# Fitting a minibinder to a bacterial PH domain from Kurthia

An exposed strand beside a helix poses a mixed chemical problem. The strand offers backbone hydrogen bonds, the helix offers nonpolar and aromatic surface, and charged side chains border both. This is the site that a 94-residue minibinder faces on its target, a bacterial PH domain protein from Kurthia.

Target sequence: MDIYAQEALYKTLLPHEKIEYSLNGLHADEKMNRLFKCSTLVAATTEHIYLCMTDDESYQIRSISYEQIEAIYQRNRVLSGREIIILTKNKRYSISHIEEANLHHFMQFVQSAWKKKSAYRLFQEQESEETGA

Starting binder: GGKRVDVEEIDIIPLGNELTIDITYVTDDGDTRRVTVDIEIESPDVSVFLLIVESTDEVLIINIYLFDNSIVYEYELVIDPETEKATLRLLEKR

In silico complex, binder last:
């Protein structure tokens, strides 16, 4: 990970966020609709999954809250190796060529954080209905 | 160990009161196979987390975590990759 990209990711974190697990893989920018894939750090906190994509001397960081995740799963393909697929309402993220020995532990942590945030989301919805907000 | 079976795609389709999960996998000899599982849901506004536990020519095991109407369901899906027979079992409801 480029040191400048690491500093940018740190500044993107919420005040109390810590990166608990991370993986390295490849991600293609869907807007460019190209086969070109960027080196991507996938960082999980208790609040978000961050994708830190680096390309030569540039970087791009995307933040995915657990509340936005409609589906998340892993797959394995010959050309792309191990992949994580994250489906949100607006976008589908595919991170391929994951070589990390901790993929299972990463997925377990994310599942636990996802369950916790899903329960909190329901609590927030109940409060809004009572106050008429 | 056993020869590997590769899960190539999982399609997750919530529609009405039914969640359809289509699993596409490739056997070690290169055959592409598909298994479809349907789960009854309260609304299409669900969230799903799938974890592949085992993927060999003897057995394909996928844990499915479903958040539906304030309840988290945990299912075990066991597929016989040769026969394409699937068994879905509810492990936990919270």
């Amino acid at each position: 990970m480029d040191i400048y990209a690491q500093e940018a990711l740190y500044k993107t974190l919420l005040p109390h966020e810590k990166i608990e697990y991370s993986l390295n893989g490849l991600h293609a920018d869907e807007k460019m609709n190209r086969l070109f894939k960027c080196s991507t750090l996938v960082a999980a906190t208790t609040e978000h999954i961050y994708l830190c994509m680096t390309d030569d001397e540039s970087y791009q960081i995307r933040s995915i809250s657990y509340e936005q995740i409609e589906a998340i799963y892993q797959r394995n393909r010959v050309l792309s190796g191990r992949e994580i697929i994250i489906l949100t309402k607006n976008k589908r993220y595919s991170i391929s060529h994951i070589e990390e020995a901790n993929l299972h532990h990463f997925m377990q942590f994310v599942q636990s954080a996802w369950k916790k945030k899903s329960a909190y989301r329901l609590f927030q919805e109940q409060e809004s209905e009572e106050t008429g907000a | 160990g056993g020869k590997r079976v590769d899960v190539e795609e999982i399609d997750i389709i919530p529609l009405g009161n039914e969640l359809t999960i289509d699993i596409t996998y490739v056997t070690d000899d290169g055959d592409t196979r598909r298994v479809t599982v349907d789960i009854e849901i309260e609304s299409p506004d669900v969230s799903v987390f799938l974890l592949i536990v085992e993927s060999t020519d003897e057995v394909l095991i996928i844990n499915i975590y479903l958040f539906d109407n304030s309840i988290v369901y945990e299912y075990e899906l066991v597929i016989d990759p040769e026969t394409e027979k699937a068994t879905l079992r509810l492990l936990e409801k919270r």

All structures and outcomes here are computed predictions, and no binding has been measured. Each design is made from, and compared with, the best design so far, called the parent. Mutations always refer to the binder.

## Design 1

What does E9I+L51W+Y65E+V72E do to the starting binder? Its Glu9 forms salt bridges with target Arg75 and Arg77, Leu51 rests on target Met107, and Tyr65 lies against target Gln111 and Trp114. Binder Val72 has no consistent partner.

The modelled interaction gets much weaker, and the binder cannot be placed reliably. Lost charge pairing and lost aromatic packing are both plausible causes, but no single mutation can be blamed.

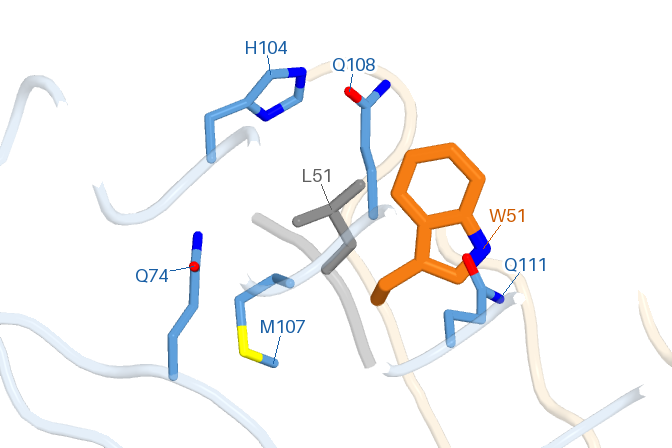
L51W is shown with the old side chain gray, the new one orange, and target residues including Met107 and Gln111 blue. Here and below, any dashes link polar atoms that lie close in one sampled model; some don't hold up in repeat predictions, and the text doesn't count them.

## Design 2

Binder Val7, in the first strand, shares a backbone hydrogen bond with target Asn76. What happens with V7E?

The result is a far weaker modelled interaction, with no dependable binding position. Glutamate has the same backbone groups, so the side chain presumably matters indirectly, perhaps because valine's branched shape favors an extended strand.

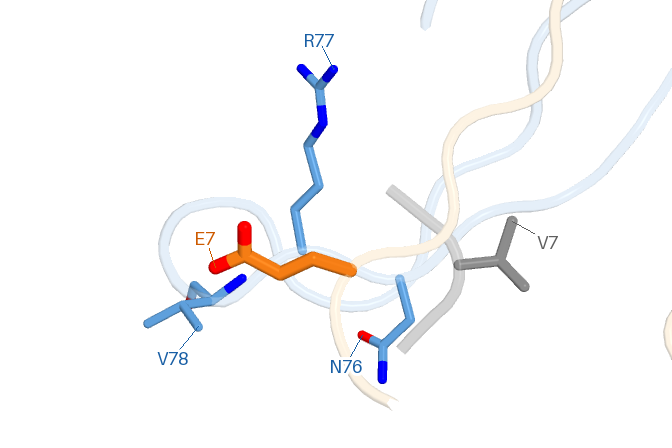
V7E is laid onto the parent's pose beside target Asn76, Arg77 and Val78.

## Design 3

How does L66V fare, given that binder Leu66, in the fifth strand, makes no lasting contact with the target?

The modelled interaction weakens sharply, and the binder's placement becomes uncertain. The contacts do not explain this result.

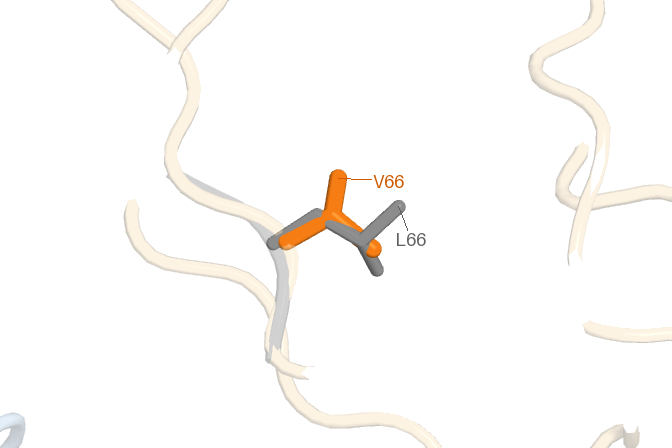
L66V is laid onto the parent's pose, with no target residue near enough to draw.

## Design 4

The backbone of binder Glu8 hydrogen-bonds to target Arg77. What follows when E8L makes its side chain nonpolar?

This design has a weaker modelled interaction and no clear docking arrangement. Leucine could still form the backbone bond, which suggests that glutamate's negative charge is useful near the arginine.

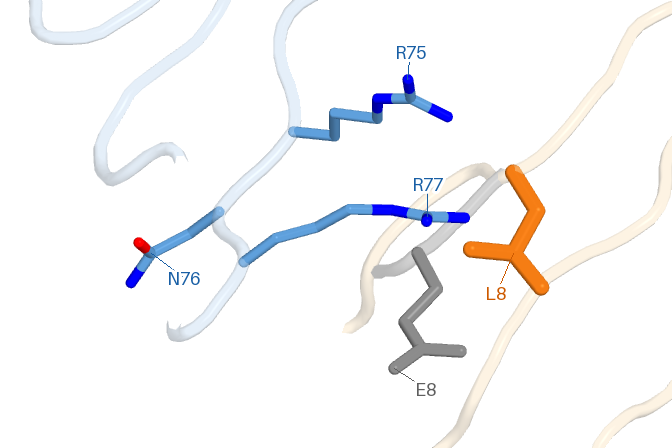
E8L appears beside target Arg75, Asn76 and Arg77.

## Design 5

What is the effect of I10L+V48G+L51A+R94K? Binder Ile10 lies against target Tyr73 and hydrogen-bonds to it through the backbone, while binder Val48 pairs with the backbone of target Glu70 and Ile72. The binder's Leu51 touches target Met107, and its Arg94 sits near target Lys115.

The modelled interaction gets weaker, leaving no trustworthy contacts to read. Glycine may loosen the paired strand and alanine may leave a gap, though their effects cannot be separated from the others.

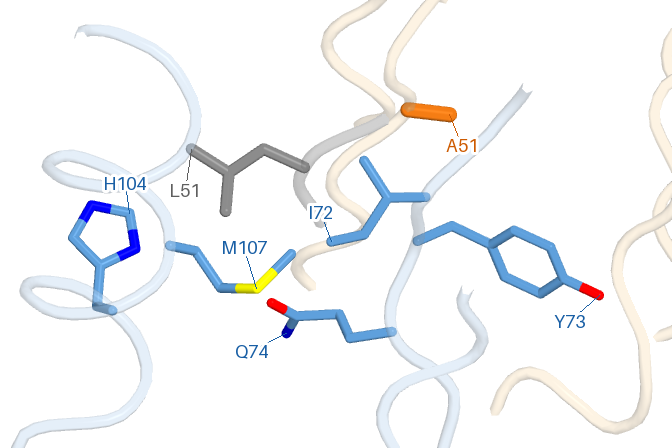
L51A is overlaid on the parent's pose near target Ile72, Gln74 and Met107.

## Design 6

Binder Ser47 hydrogen-bonds to the backbone of target Ile69 and touches target Trp114. What does the added charge of S47D do?

The modelled interaction stays about as strong. The binder docks differently, with its Asp47 forming a salt bridge to target Lys89, so it apparently trades one arrangement for a comparable one. The starting binder remains the parent.

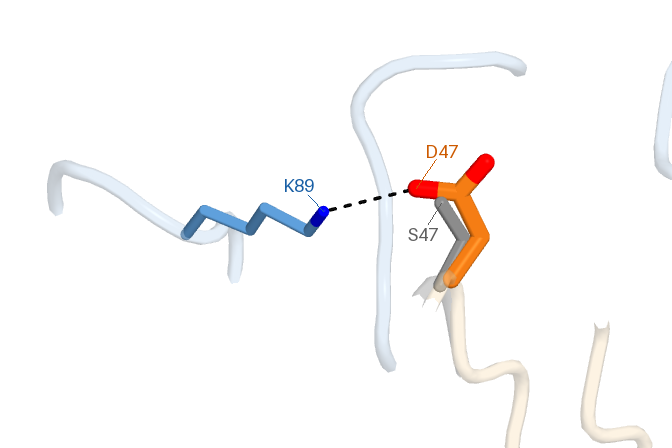
S47D is shown near target Lys89, with the parent laid onto the variant's pose.

## Design 7

What comes of L50I+Y65W+L66V+S70G? Binder Leu50 pairs with the backbone of target Ile72 and leans on target Tyr73, while binder Tyr65 meets target Gln111 and Trp114. The binder's Leu66 has no regular partner, and its loop residue Ser70 grazes target Leu122.

The modelled interaction becomes much stronger, and all four mutations pass into the new parent. Binder Ile50 and Trp65 keep their predecessors' contacts, Val66 and Gly70 add none, and binder Ser47 gains a hydrogen bond to target Trp114.

The larger tryptophan ring may cover the helix better, and isoleucine may steady the paired strand, but neither is tested alone. L66V, so costly by itself, is included here, which suggests that its effect depends on the surrounding sequence.

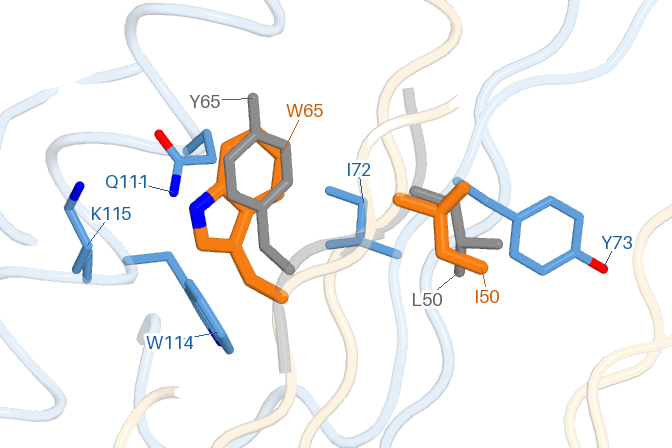
L50I and Y65W are drawn with target Ile72, Tyr73, Gln111 and Trp114.

## Design 8

How does this parent respond to V7N+E8Y+V48I+F49I? Binder Val7, Glu8 and Val48 make backbone hydrogen bonds along the target strand. Binder Phe49 nestles among target Ile72, Met107, Val110, Gln111 and Trp114.

A much weaker modelled interaction results, without a settled binding position. Isoleucine probably cannot fill the space of the phenyl ring, although positions 7 and 8 have also proved sensitive on their own.

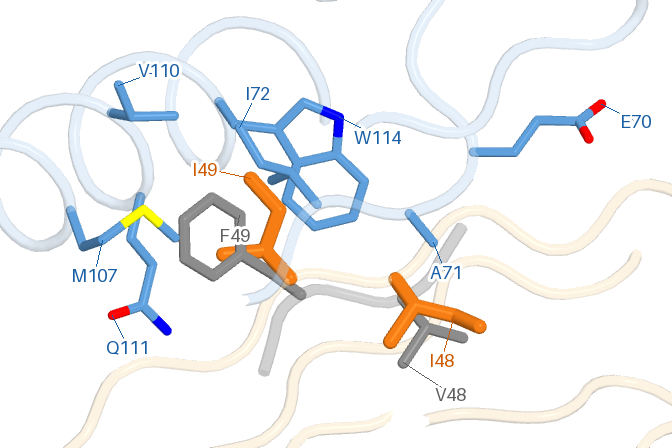
F49I and V48I appear with target residues including Glu70, Ile72, Met107 and Trp114.

## Design 9

Binder Glu9 hydrogen-bonds to target Tyr73 and pairs with target Arg75 and Arg77, and binder Leu51 contacts target Met107. The binder's Ser55 and Glu74 have no stable partners. Where does E9S+L51W+S55L+E74L lead?

It makes the modelled interaction far weaker. Binder Ser9 only brushes target Tyr73, and Trp51 lies against target Gln111. The binder shifts, gaining bonds to target Lys89 but losing backbone bonds to target Asn76 and Arg77. Removing the acid may release the first strand, and the bulky ring may add to the displacement.

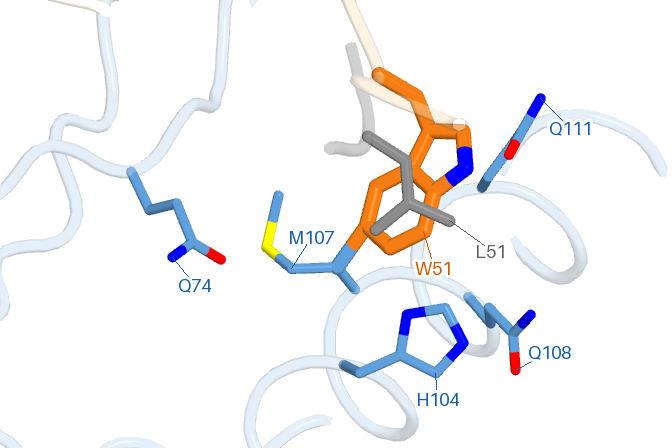
L51W is shown near target Gln74, Met107 and Gln111.

## Design 10

Binder Arg94, the last residue in the chain, lies close to target Lys115. What changes with R94N?

The modelled interaction gets stronger, so this design becomes the parent. Binder Asn94 makes only glancing contact with the lysine. The likely benefit is relief of repulsion, since a neutral amide replaces a positive charge that faced another.

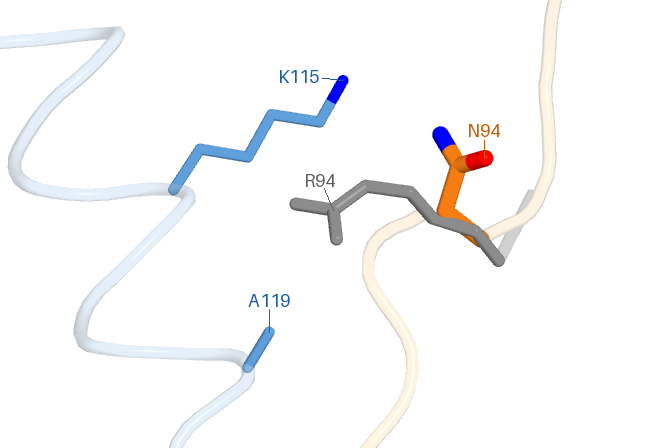
R94N is drawn beside target Lys115 and Ala119.

## Design 11

What happens when F49H changes the ring that sits among target Ile72, Met107, Val110, Gln111 and Trp114?

The modelled interaction is greatly weakened. Binder His49 touches target Trp114 and hydrogen-bonds to it and to target Ser118, but the binder slides and loses backbone bonds to target Asn76 and Arg77. Histidine seems too small or too polar for the pocket, and a new salt bridge from binder Glu8 to target Arg77 does not compensate.

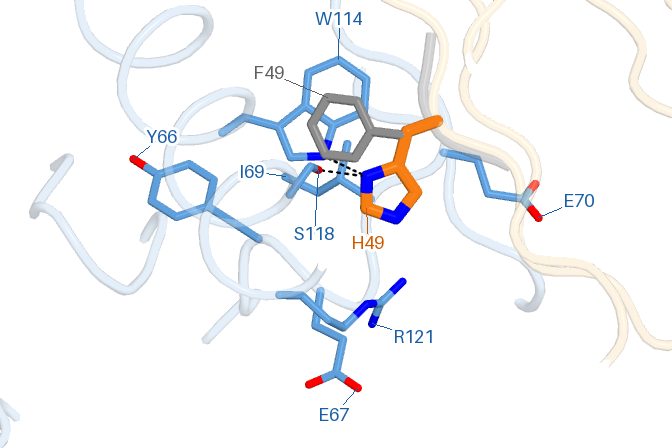
F49H is shown near target Trp114 and Ser118, with the parent laid onto the variant's pose.

## Design 12

How does F49L fare, placing a nonpolar side chain without a ring where binder Phe49 meets the target's strand and helix?

Here too the modelled interaction is much weaker. Binder Leu49 keeps only the contact with target Trp114, and the shifted binder loses the same backbone bonds. Taken with histidine, this suggests that the pocket needs phenylalanine's size and flat shape as well as its nonpolar character.

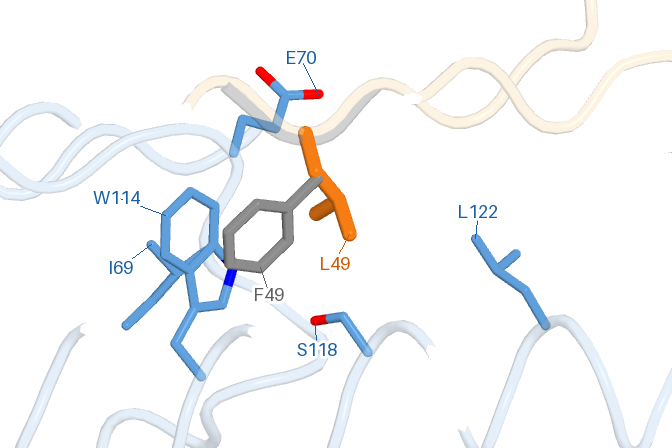
F49L appears near target Ile69, Trp114 and Ser118, with the parent overlaid on the variant's pose.

## Design 13

Binder Asp6 hydrogen-bonds to target Asn76, Glu8 lies along target Arg77, and Glu9 pairs with target Arg75 and Arg77. Binder Val46 skims target Glu70. What does D6T+E8N+E9P+V46H do?

The modelled interaction becomes far weaker, and no reliable arrangement emerges. Stripping acids from beside the arginines is a plausible cause. Proline, which lacks a backbone NH and fits strands poorly, may also contribute.

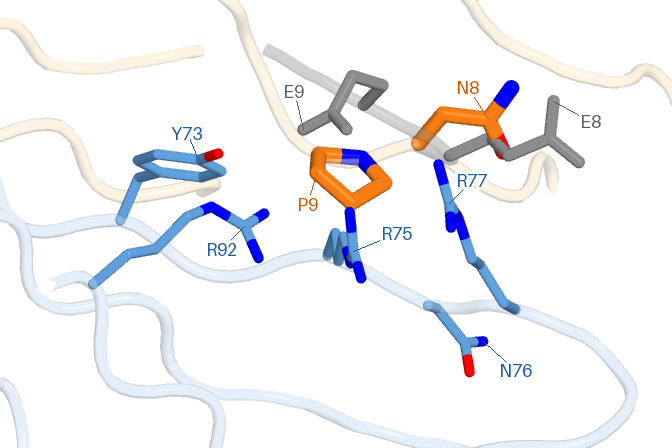
E9P and E8N are laid onto the parent's pose near target Tyr73, Arg75 and Arg77.

## Design 14

What follows from E8Y+I10Y+I50Q+W65Y? Binder Glu8, Ile10 and Ile50 make backbone hydrogen bonds to target Arg77, Tyr73 and Ile72, respectively. Binder Trp65 covers target Gln111 and Trp114.

Together these mutations leave the modelled interaction much weaker and the docking uncertain. The binder gives up an acid, strand-favoring isoleucines and the larger ring at position 65, any of which could matter.

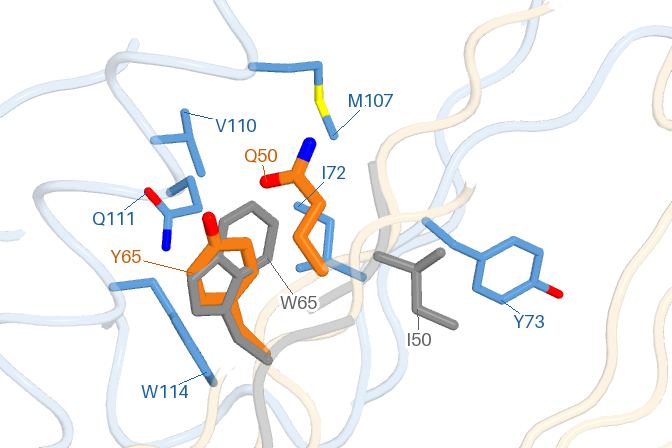
I50Q and W65Y are overlaid on the parent's pose near target Ile72, Tyr73, Gln111 and Trp114.

## Design 15

Binder Val48 pairs with the target strand, and binder Phe49 fills the adjoining pocket. The binder's Leu51 meets target Met107, and its Phe67 rests on target Trp114 and Ser118. What is the effect of V48I+F49R+L51H+F67Q?

The modelled interaction weakens greatly, and the binder docks another way. Its Arg49 reaches the backbone of target Glu67, and His51 moves to target Trp114 and Lys115. Binder Ile48 loses the strand pairing, and Gln67 has no lasting contact. Polar replacements probably suit this nonpolar patch poorly.

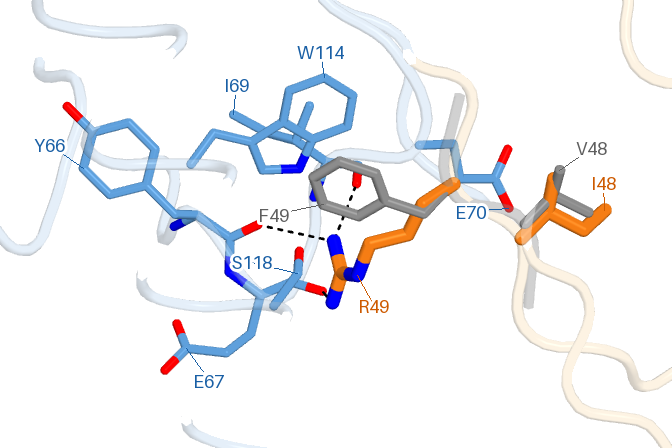
F49R and V48I are shown near target Glu67, Glu70 and Trp114, with the parent laid onto the variant's pose.

## Design 16

How does D6S+V7W+I12Y+L51Q compare with the parent? Binder Asp6 and Val7 hydrogen-bond to target Asn76, Ile12 touches target Tyr73, and Leu51 touches target Met107.

Its modelled interaction is far weaker, with no well-defined placement. Bulky rings may disturb the first strand, or glutamine may match the methionine poorly; the design cannot distinguish these possibilities.

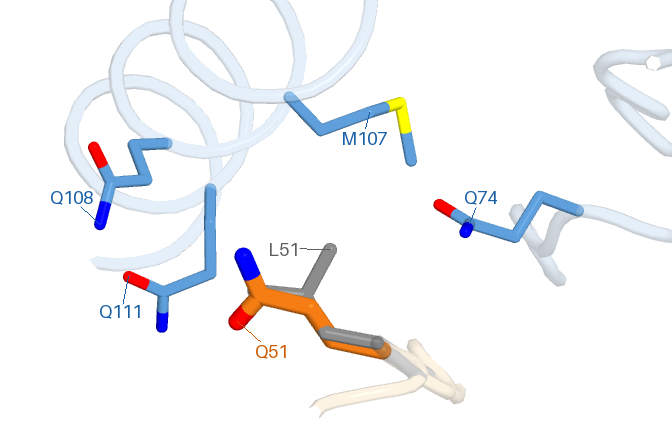
L51Q is laid onto the parent's pose beside target Gln74, Met107 and Gln111.

## Design 17

Binder Phe67 lies against Trp114 and Ser118 on the target helix. What does F67H do on its own?

This single mutation makes the modelled interaction much weaker, and the binder's position becomes doubtful. The smaller, more polar ring probably covers the tryptophan less well and costs more to remove from water.

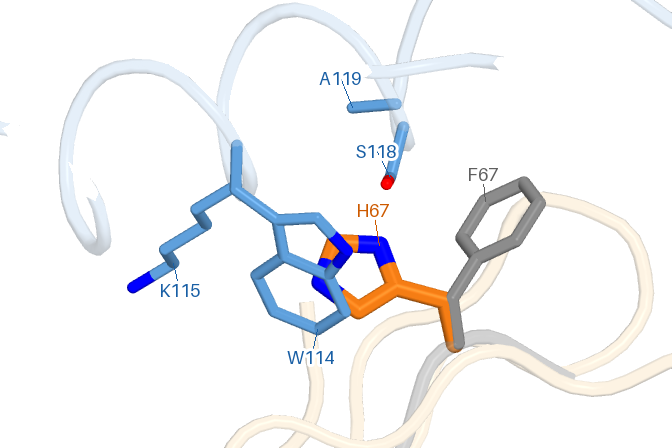
F67H is overlaid on the parent's pose near target Trp114, Lys115 and Ser118.

## Design 18

What happens with E8R, where binder Glu8 lies against target Arg77 and bonds to it through the backbone?

The modelled interaction gets far weaker, with no credible docking. Repulsion between the arginines is the likely reason. That fits the milder loss with neutral leucine, although E8L is compared with a different parent.

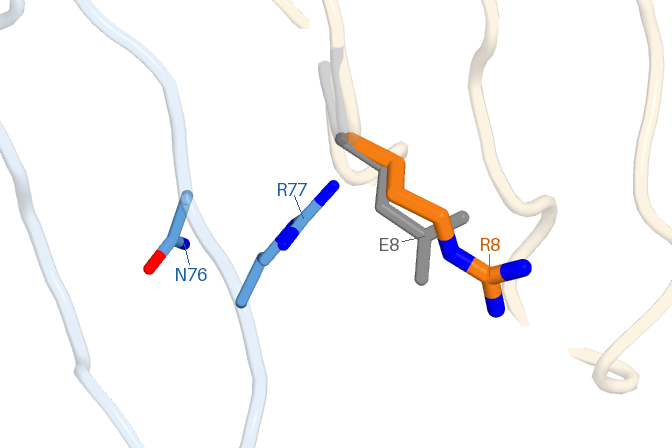
E8R is laid onto the parent's pose beside target Asn76 and Arg77.

## Design 19

Binder Val48 pairs backbone to backbone with target Glu70 and Ile72. How does V48R fare?

Much weaker is the verdict on the modelled interaction, and the new contacts cannot be read reliably. As at position 7, a compact branched side chain may hold the strand in shape better than a long charged one.

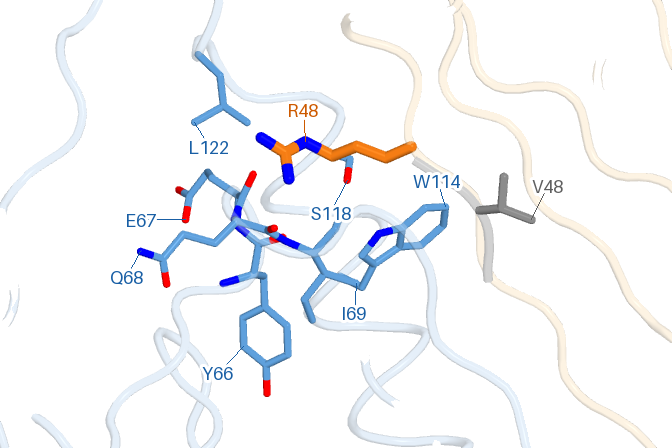
V48R is overlaid on the parent's pose near target Glu67, Ile69 and Trp114.

## What this target wants from a binder

The best binder overall is design 10, which carries L50I+Y65W+L66V+S70G+R94N. Its modelled interaction is much stronger than the starting binder's, and its interface is predicted with confidence.

Final binder: GGKRVDVEEIDIIPLGNELTIDITYVTDDGDTRRVTVDIEIESPDVSVFILIVESTDEVLIINIWVFDNGIVYEYELVIDPETEKATLRLLEKN

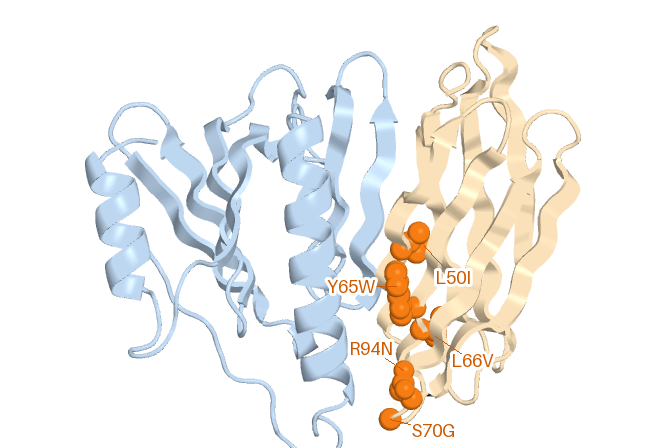
The final complex shows the target in pale blue and the binder in pale orange, with side chains that differ from the start as orange spheres.

Along the target strand from Glu70 to Arg77, the predictions favor backbone hydrogen bonds from binder positions 7, 8, 10, 48 and 50. Branched valine or isoleucine occupies all but position 8, and the clearest evidence is for valine at 7 and 48, where long charged replacements are costly. Binder Asp6 and Ser47 add hydrogen bonds to target Asn76 and to target Ile69 and Trp114, respectively.

Against the helix, the predictions favor large nonpolar rings. Binder Phe49 fills the pocket between strand and helix, and Phe67 and Trp65 join it around target Trp114, while binder Leu51 covers target Met107. Single mutations support both phenylalanines, whereas the evidence for Trp65 and Leu51 comes only from combinations.

At the charged borders, they favor glutamate at binder positions 8 and 9, near target Arg75 and Arg77, and a neutral residue at 94, near target Lys115. They argue against positive charge facing these basic residues, against smaller or more polar substitutes for the phenylalanines and, more tentatively, against glycine or proline in the pairing strands.